Researcher: The target is an (S)-ureidoglycine aminohydrolase cupin domain-containing protein, possibly just one domain of it, and the binder is a nanobody.

Target sequence: MTTPVLRNPTALTETVDWGIIPTMIEGESHVSGVVMHKGPEGQSECGVWICTPGTWECHVTSDEFCHFLEGRCTYVHESGEVIEITPDTAAFFPKDWKGVCTVHETIKKVYMIR

Starting nanobody: QVQLQESGGGLVQPGGSLRLSCAASGFTFSKYWMYWVRQAPEKGLEWVSTISPDGSTTYYKDSVKGRFTVSRDNAKNTLYLQMNSLKPEDAAQYYCARGEGYLPFKDYRGQGTQVTVSS

Structure prediction before any mutation:
């Protein structure tokens, strides 16, 4: 058993290509990252997520805690709440959080979903 | 209930071709972006291709561009991947996935279909 440890996630260069955000409104947001750990039967996951500029419809399908390390984006919840993201921002998005994300500068975040 | 069932994999020689199919049910297929992803032994899941709901927009991983073609038939609720000029590095378990959430292929993929490329 090896404890997954990722040092210097902001300097990560070996990533897996996760493709284009499926719900694009404007632009082409490319997603890449690393899965550090996936729990039994895929019921949890943590890793690094990298997303390039674009505007897309966001539907969070699992509770997510994340820490945004780099970049800038704006989340607008369907209720009208606006969340501005800058580096060193931690956030929790409950399951079924719905809104629109506009990525202004490429985002790097560490995340845990469950 | 969302179900995806992949088929069409098999054993092929380098340079050969295969056509994968993904039968979808339990959701309005024509409203969703669809993905092909793959997993080789000792590697994580790797994105291969993406297609828009109406089929008009497609994206490909650079290493398969020009060799693979994604398509869909919304009347038959079926997603396809035509794979030409197959290489040993294309050998993997292939899955289709429905686009949803910020990790687009996390929750809705089938059992997969195995593609093996050997001389």
């Amino acid at each position: 058993m090896t404890t997954p440890v990722l040092r210097n996630p902001t300097a990560l260069t070996e990533t897996v290509d996760w493709g284009i955000i499926p719900t694009m409104i404007e632009g082409e947001s490319h997603v890449s990252g690393v899965v550090m750990h996936k729990g039994p039967e895929g019921q949890s996951e943590c890793g690094v997520w990298i997303c390039t500029p674009g505007t897309w419809e966001c539907h969070v399908t699992s509770d997510e805690f994340c820490h945004f390390l780099e970049g800038r984006c704006t989340y607008v919840h369907e209720s009208g709440e606006v969340i501005e993201i800058t580096p060193d921002t931690a956030a929790f998005f409950p399951k079924d959080w719905k809104g629109v994300c506009t990525v202004h500068e490429t985002i790097k975040k560490v995340y845990m979903i469950r | 209930q969302v179900q995806l069932q992949e088929s069409g994999g098999g054993l092929v020689q380098p340079g050969g071709s295969l056509r994968l199919s993904c039968a979808a049910s339990g959701f309005t297929f024509s409203k969703y972006w669809m993905y092909w992803v793959r997993q080789a032994p000792e590697k994580g899941l790797e994105w291969v291709s993406t297609i828009s709901p109406d089929g008009s927009t497609t994206y490909y991983k650079d290493s398969v561009k020009g060799r693979f073609t994604v398509s869909r038939d919304n009347a038959k609720n079926t997603l396809y991947l035509q794979m030409n000029s197959l290489k040993p590095e294309d050998a993997a378990q292939y899955y289709c996935a429905r686009g949803e959430g910020y990790l687009p292929f996390k929750d809705y993929r089938g059992q997969g279909t195995q593609v093996t490329v050997s001389s």

How does this design sit on the target?

Modeller: All structures and binding effects here come from computation, not measurement. Numbering runs sequentially along each chain, without an antibody scheme.

In the nanobody's CDR1, W33 and Y35 rest against target P22, and W33 hydrogen bonds to that proline's backbone. Framework W47 lies along target D17, W18 and G19, with a hydrogen bond between its backbone and that of D17. In CDR2, Y59 meets target I20 and E28 and hydrogen bonds to the latter. From CDR3, E100 touches target T61, Y102 meets target E64, and L103 leans on target W18. This design is our initial reference.

Researcher: What does G99L/G101A do in the nanobody's CDR3?

Modeller: It is predicted to impair binding. Both glycines only graze target P22, with G101 also brushing target H59, and the variant cannot be placed reliably. Added side chains might crowd or constrain the loop, but neither substitution can be blamed alone.

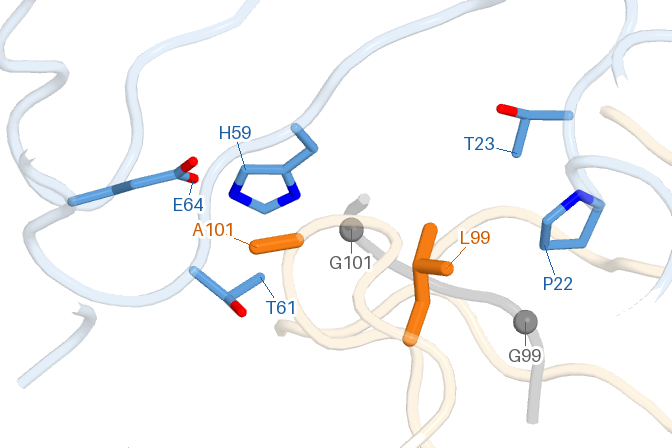
G99L/G101A near target P22, H59 and T61, with old side chains in gray, new ones in orange and target residues in blue. Dashes in these pictures mark polar contacts in a single prediction; the discussion ignores those that don't recur across predictions.

Researcher: And P104G, further along that loop?

Modeller: That substitution is computed to be unfavorable. Binder P104 makes only glancing contact with target W18, and no dependable pose emerges with glycine. Since proline restricts the backbone and glycine frees it, P104 may help hold the loop's shape.

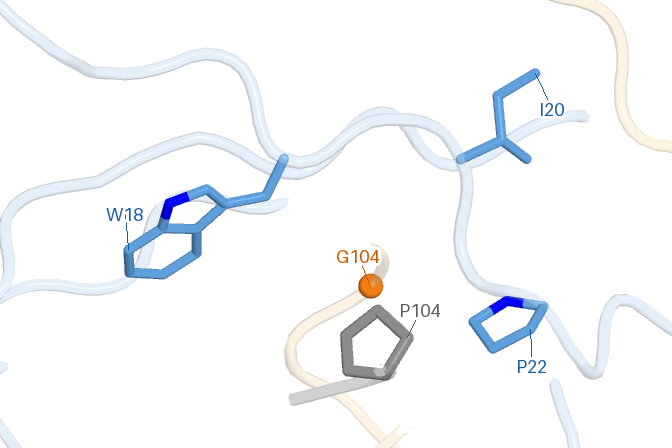
P104G with target W18, I20 and P22.

Researcher: How does S52D/G99S fare?

Modeller: It is predicted to be tolerated, leaving the reference unchanged. Binder position 52 has no lasting target contact with either side chain, while S99 settles against target P22, which glycine only grazed. The pose shifts: binder Y35 leaves target P22, Y102 reaches target W56, and L103 trades target W18 for W49. These gains and losses may roughly cancel.

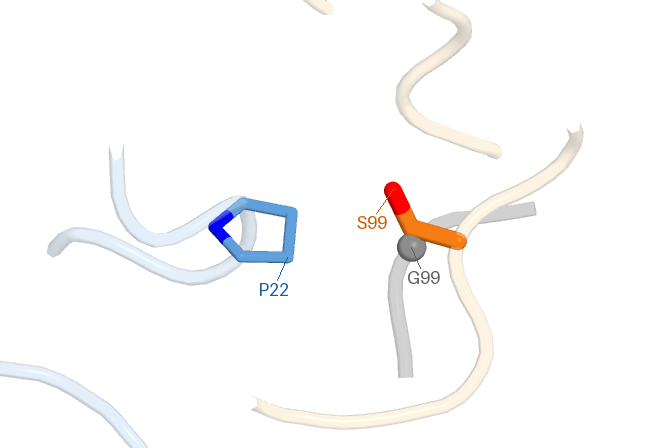
G99S beside target P22.

Researcher: What about T50Y in CDR2?

Modeller: It is predicted to diminish binding. Binder T50 has no persistent contact with the target, and the variant's placement is uncertain. A large aromatic ring may not fit here, though the contacts cannot establish that.

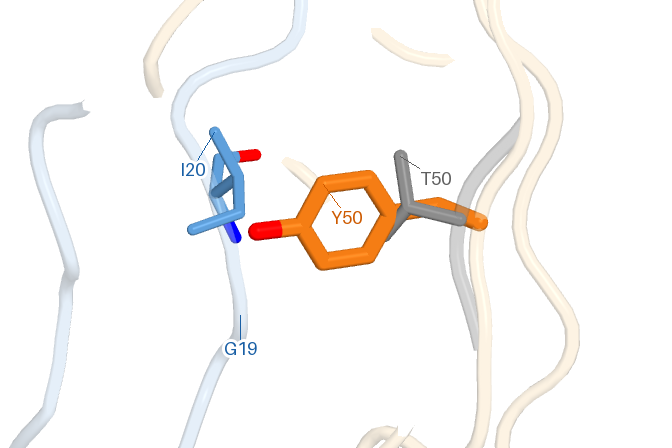
T50Y overlaid on the reference pose, with target G19 and I20.

Researcher: What happens with Y59D/G101P?

Modeller: The pair is predicted to be damaging. Binder Y59 lies against target I20 and hydrogen bonds to E28, whereas G101 hardly touches the target. The variant has no trustworthy pose. Aspartate removes the ring and could repel target E28, while proline could distort CDR3, so either might be responsible.

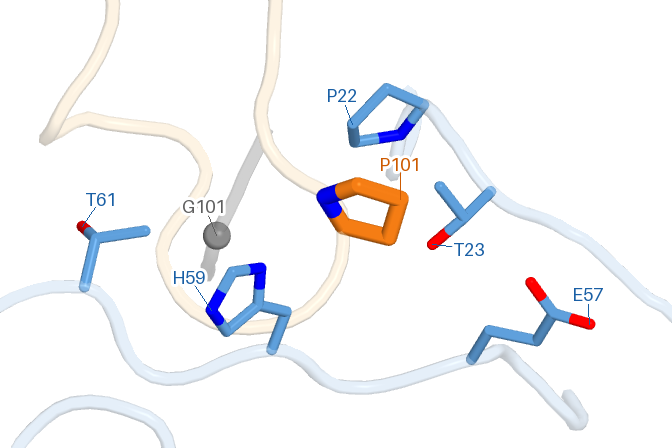
G101P overlaid on the reference pose, with target P22, H59 and T61.

Researcher: How does W33H/K106V compare?

Modeller: Predicted binding is about the same, so the reference stays. There, binder W33 contacts target P22 and its backbone, and K106 brushes target S62. The variant's geometry is unresolved, so whether histidine's smaller ring takes over tryptophan's role is unknown.

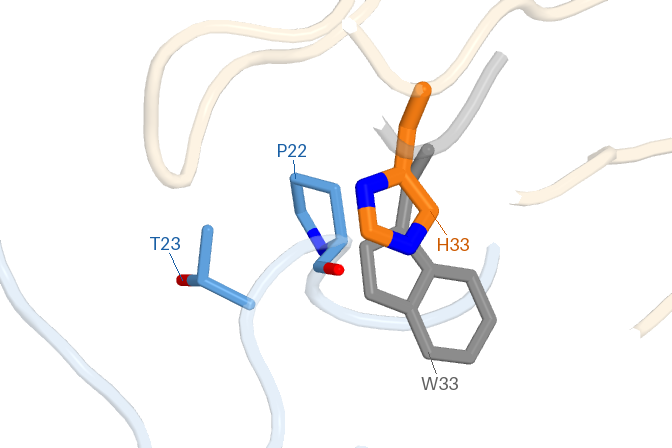
W33H with target P22 and T23.

Researcher: And Y102K/F105L?

Modeller: This variant is computed to be neutral and is not carried forward. Where binder Y102 simply touched target E64, K102 forms a salt bridge with it and lies against target W56, but also approaches the positive charge of target K109. Binder L105 reaches target W18, E45 and Y111, where F105 had no stable contact, and W33 gains target T23. Repulsion or the loss of the aromatic rings may offset the new contacts.

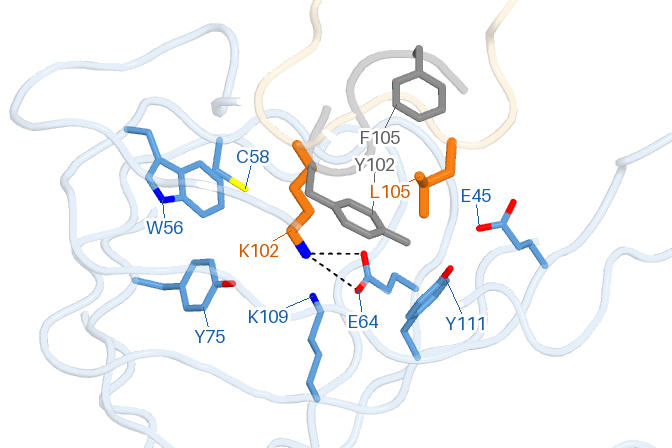
Y102K/F105L with target E45, W56, E64, K109 and Y111.

Researcher: What does G99N give?

Modeller: It is predicted to be tolerated, without displacing the reference. Glycine's light touch on target P22 cannot be compared with asparagine's contacts, because the variant has no reliable pose. Together with the serine variant, though, it suggests that binder position 99 need not be glycine.

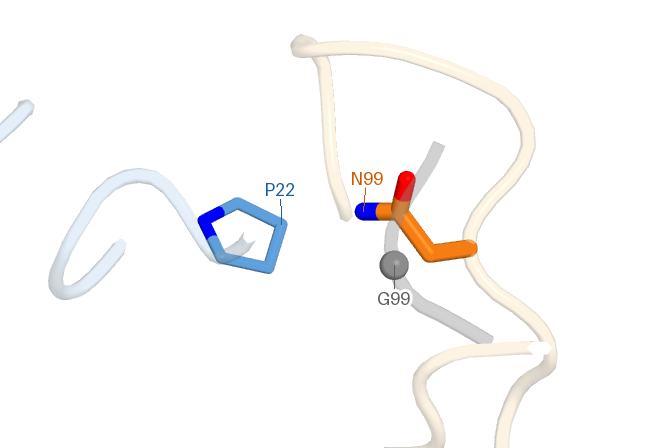
G99N beside target P22.

Researcher: What about D107F?

Modeller: The substitution is predicted to impair binding. Binder D107 has no consistent partner on the target, and the variant cannot be positioned with confidence. The contacts do not explain this result.

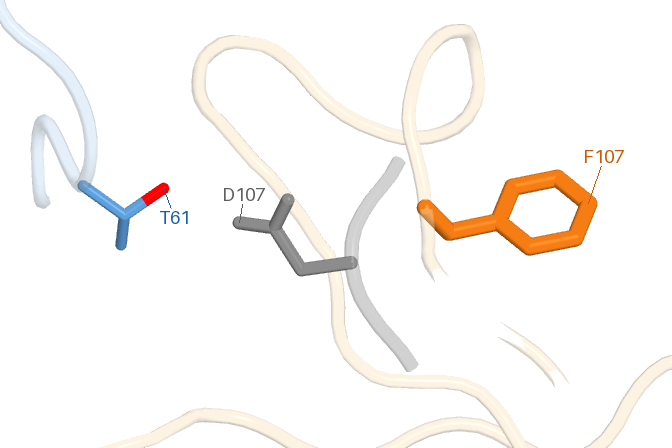
D107F with target T61.

Researcher: How does W33L/T50I come out?

Modeller: It is computed to be unfavorable. Leucine lacks both the broad ring and the side-chain hydrogen bond donor of binder W33, which sits on target P22. Isoleucine removes the hydroxyl of binder T50, which has no regular target contact. Losing the ring is a plausible cause, but there is no clear pose, and the two effects are not separated.

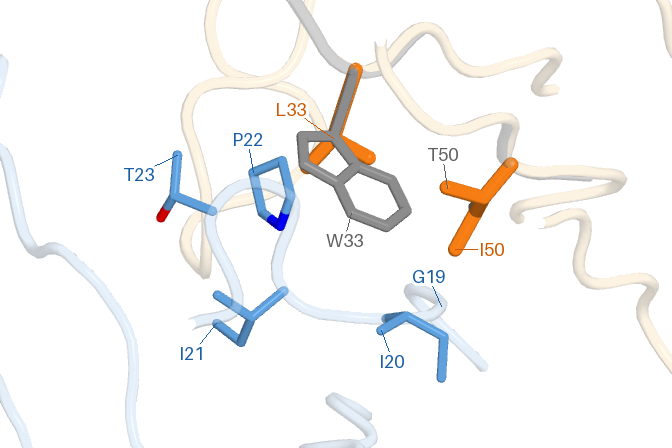
W33L/T50I overlaid on the reference pose, with target G19 through T23.

Researcher: And K106I?

Modeller: It is predicted to leave binding essentially unchanged, and the reference keeps its lysine. Binder K106 only skims target S62, and isoleucine's contacts are uncertain. As in the variant carrying valine here, the positive charge appears dispensable in this background.

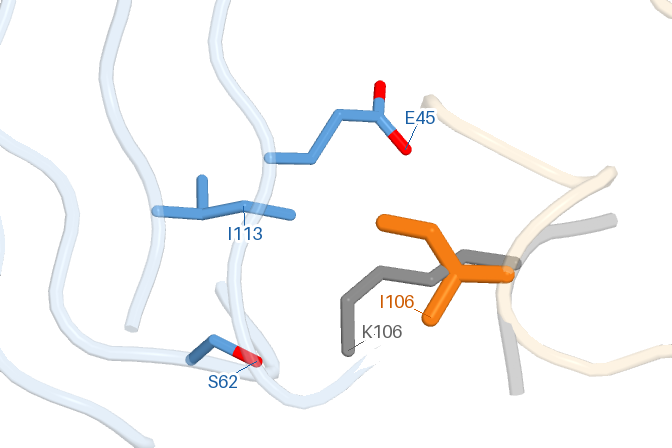
K106I with target E45, S62 and I113.

Researcher: What does G99D do?

Modeller: It is predicted to be damaging. The original glycine scarcely meets target P22, and the variant yields no convincing pose. Because the similarly sized asparagine is tolerated, the negative charge is a likelier problem than size, perhaps because it is costly to shield from water.

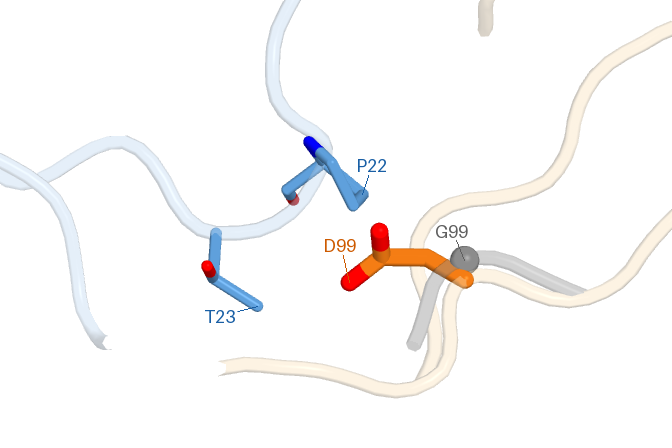
G99D overlaid on the reference pose, with target P22 and T23.

Researcher: How about P104L/D107L?

Modeller: Together they are predicted to diminish binding. Binder P104 grazes target W18, D107 makes no lasting contact, and the leucines cannot be located reliably. Both positions have already given unfavorable single substitutions, so either could contribute.

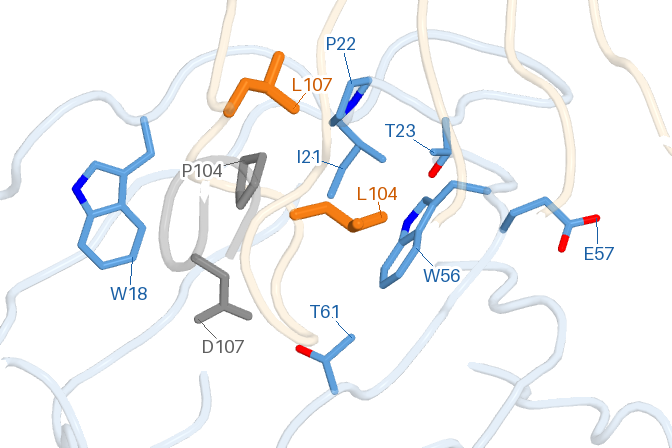
P104L/D107L with target W18, P22, W56 and T61.

Researcher: And Y102F/P104N?

Modeller: That combination is computed to be unfavorable. It removes the hydroxyl from binder Y102, next to target E64, and replaces the proline near target W18. No firm pose shows the new contacts. A structural role for P104 would fit, but the hydroxyl may matter too.

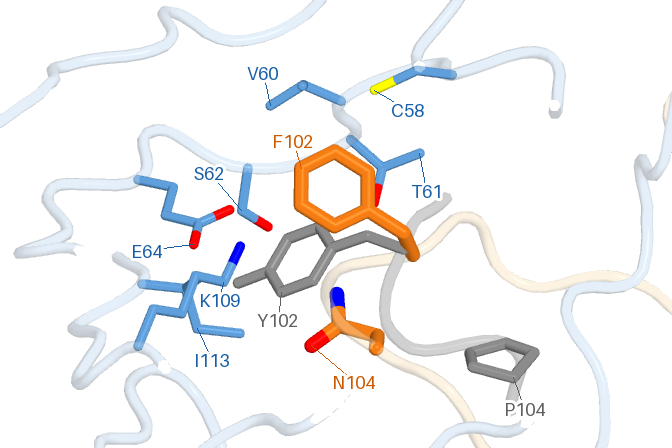
Y102F/P104N with target C58, V60, E64 and K109.

Researcher: What does D107L do by itself?

Modeller: It is predicted to impair binding. With no steady contact before and no dependable pose after, the interface offers no explanation. Since phenylalanine and leucine both fare poorly, binder D107 may support the loop's conformation or occupy a site that prefers a polar group.

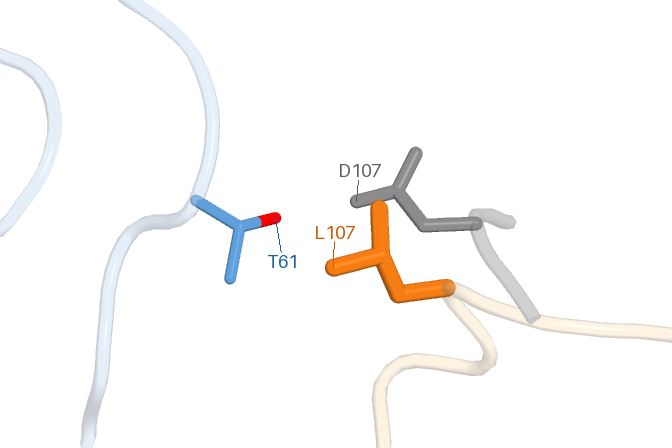
D107L overlaid on the reference pose, with target T61.

Researcher: What about Y35I in CDR1?

Modeller: It is predicted to boost binding greatly, and this variant becomes the reference. Binder I35 rests on target P22, as tyrosine did, so the contact changes lie elsewhere. Binder W33 gains target T23, Y102 gains target W56, and L103 moves from target W18 to W49.

The smaller, branched side chain may let the surfaces settle together while preserving nonpolar contact with the proline. Similar CDR3 changes appear with S52D/G99S without a benefit, but there position 35 loses target P22. Holding both regions at once may be what counts.

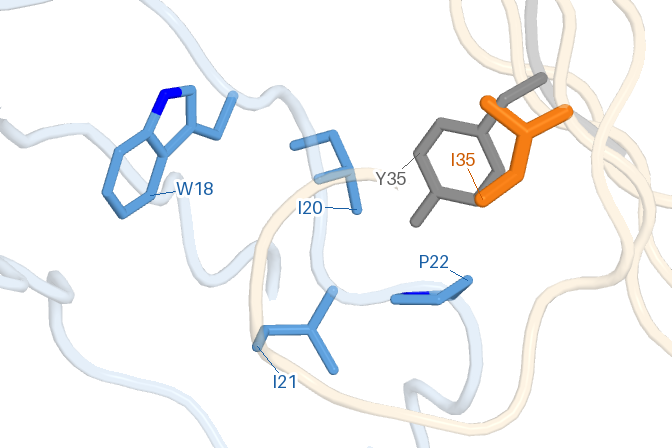
Y35I with target W18, I20, I21 and P22.

Researcher: With I35 in place, what does G101S/L103Y do?

Modeller: The pair is predicted to be advantageous, and both substitutions join the reference. Binder position 101 stays marginal, brushing target P22 and T61 instead of P22 and H59. Binder Y103 keeps leucine's contacts with target W49, Y111 and I113, adds contact with target E64, and hydrogen bonds to target E64 and K109.

Tyrosine seems suited to this mixed site, offering a ring to its nonpolar surface and a hydroxyl to its charged groups. The contacts point toward Y103, but the benefit belongs to the pair, since neither substitution appears alone.

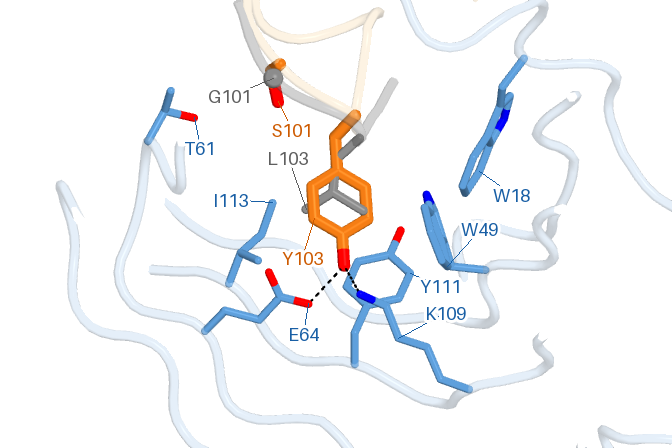
G101S/L103Y with target W49, T61, E64, K109, Y111 and I113.

Researcher: And Y103S on that background?

Modeller: It is predicted to diminish binding, so Y103 stays. Serine retains none of tyrosine's steady contacts, and a new hydrogen bond from binder S101 to the backbone of target H59 does not make up the difference. A hydroxyl alone appears insufficient: the ring probably both fills the site and carries the hydroxyl within reach of target E64 and K109.

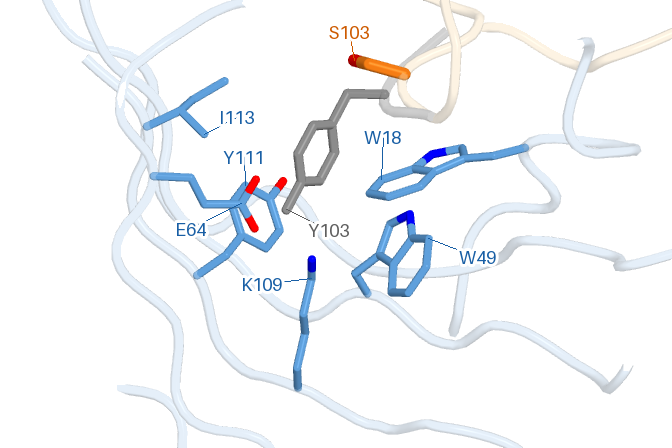
Y103S with target W49, E64, K109, Y111 and I113.

Researcher: Which design is best overall?

Modeller: The one carrying Y35I/G101S/L103Y, which is predicted to bind far better than the start. Confidence in its modelled interface is moderate.

Final nanobody: QVQLQESGGGLVQPGGSLRLSCAASGFTFSKYWMIWVRQAPEKGLEWVSTISPDGSTTYYKDSVKGRFTVSRDNAKNTLYLQMNSLKPEDAAQYYCARGESYYPFKDYRGQGTQVTVSS

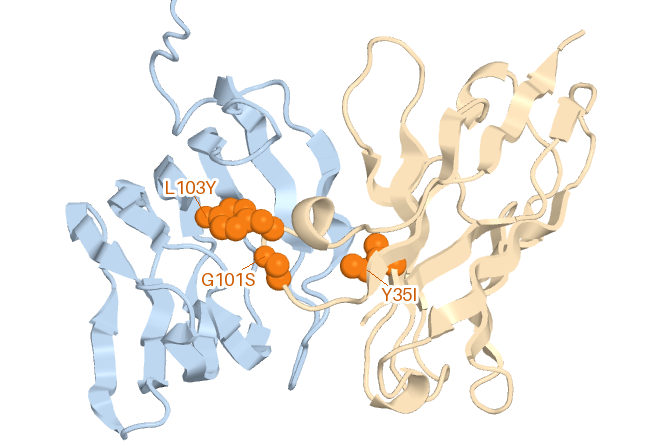
The whole final complex, with the target in pale blue, the binder in pale orange and the side chains of Y35I/G101S/L103Y as orange spheres.

Researcher: What does this target want from a binder?

Modeller: The predictions favor covering two regions together. One is the target stretch around I20 and P22. Binder W33 lies on target P22 and M24, W47 covers target D17 through I20 and H30, and Y59 meets target I20 and E28. These aromatics carry contacts, though no variant isolates their contributions. Among them, binder position 35 favors compact, nonpolar isoleucine over tyrosine.

The other region, around target W49 and E64, mixes nonpolar and charged groups. The favored design gives it a long aromatic side chain with a polar tip, Y103, accompanied by S101. Binder Y102 also lies against target W49, W56, C58 and V60 and hydrogen bonds to E64, although lysine there is tolerated alongside F105L in the starting background. Around these, binder P104 and F105 rest on target W18, E100 touches target T61, and K106 hydrogen bonds to target S62.

The predictions also favor keeping binder P104 and D107, despite their sparse starting contacts. They argue against serine at 103, aspartate at 99, tyrosine at 50 and hydrophobic replacements at 107. Leucine at 33 or 99 and aspartate at 59 also warrant caution, though that evidence comes only from paired substitutions.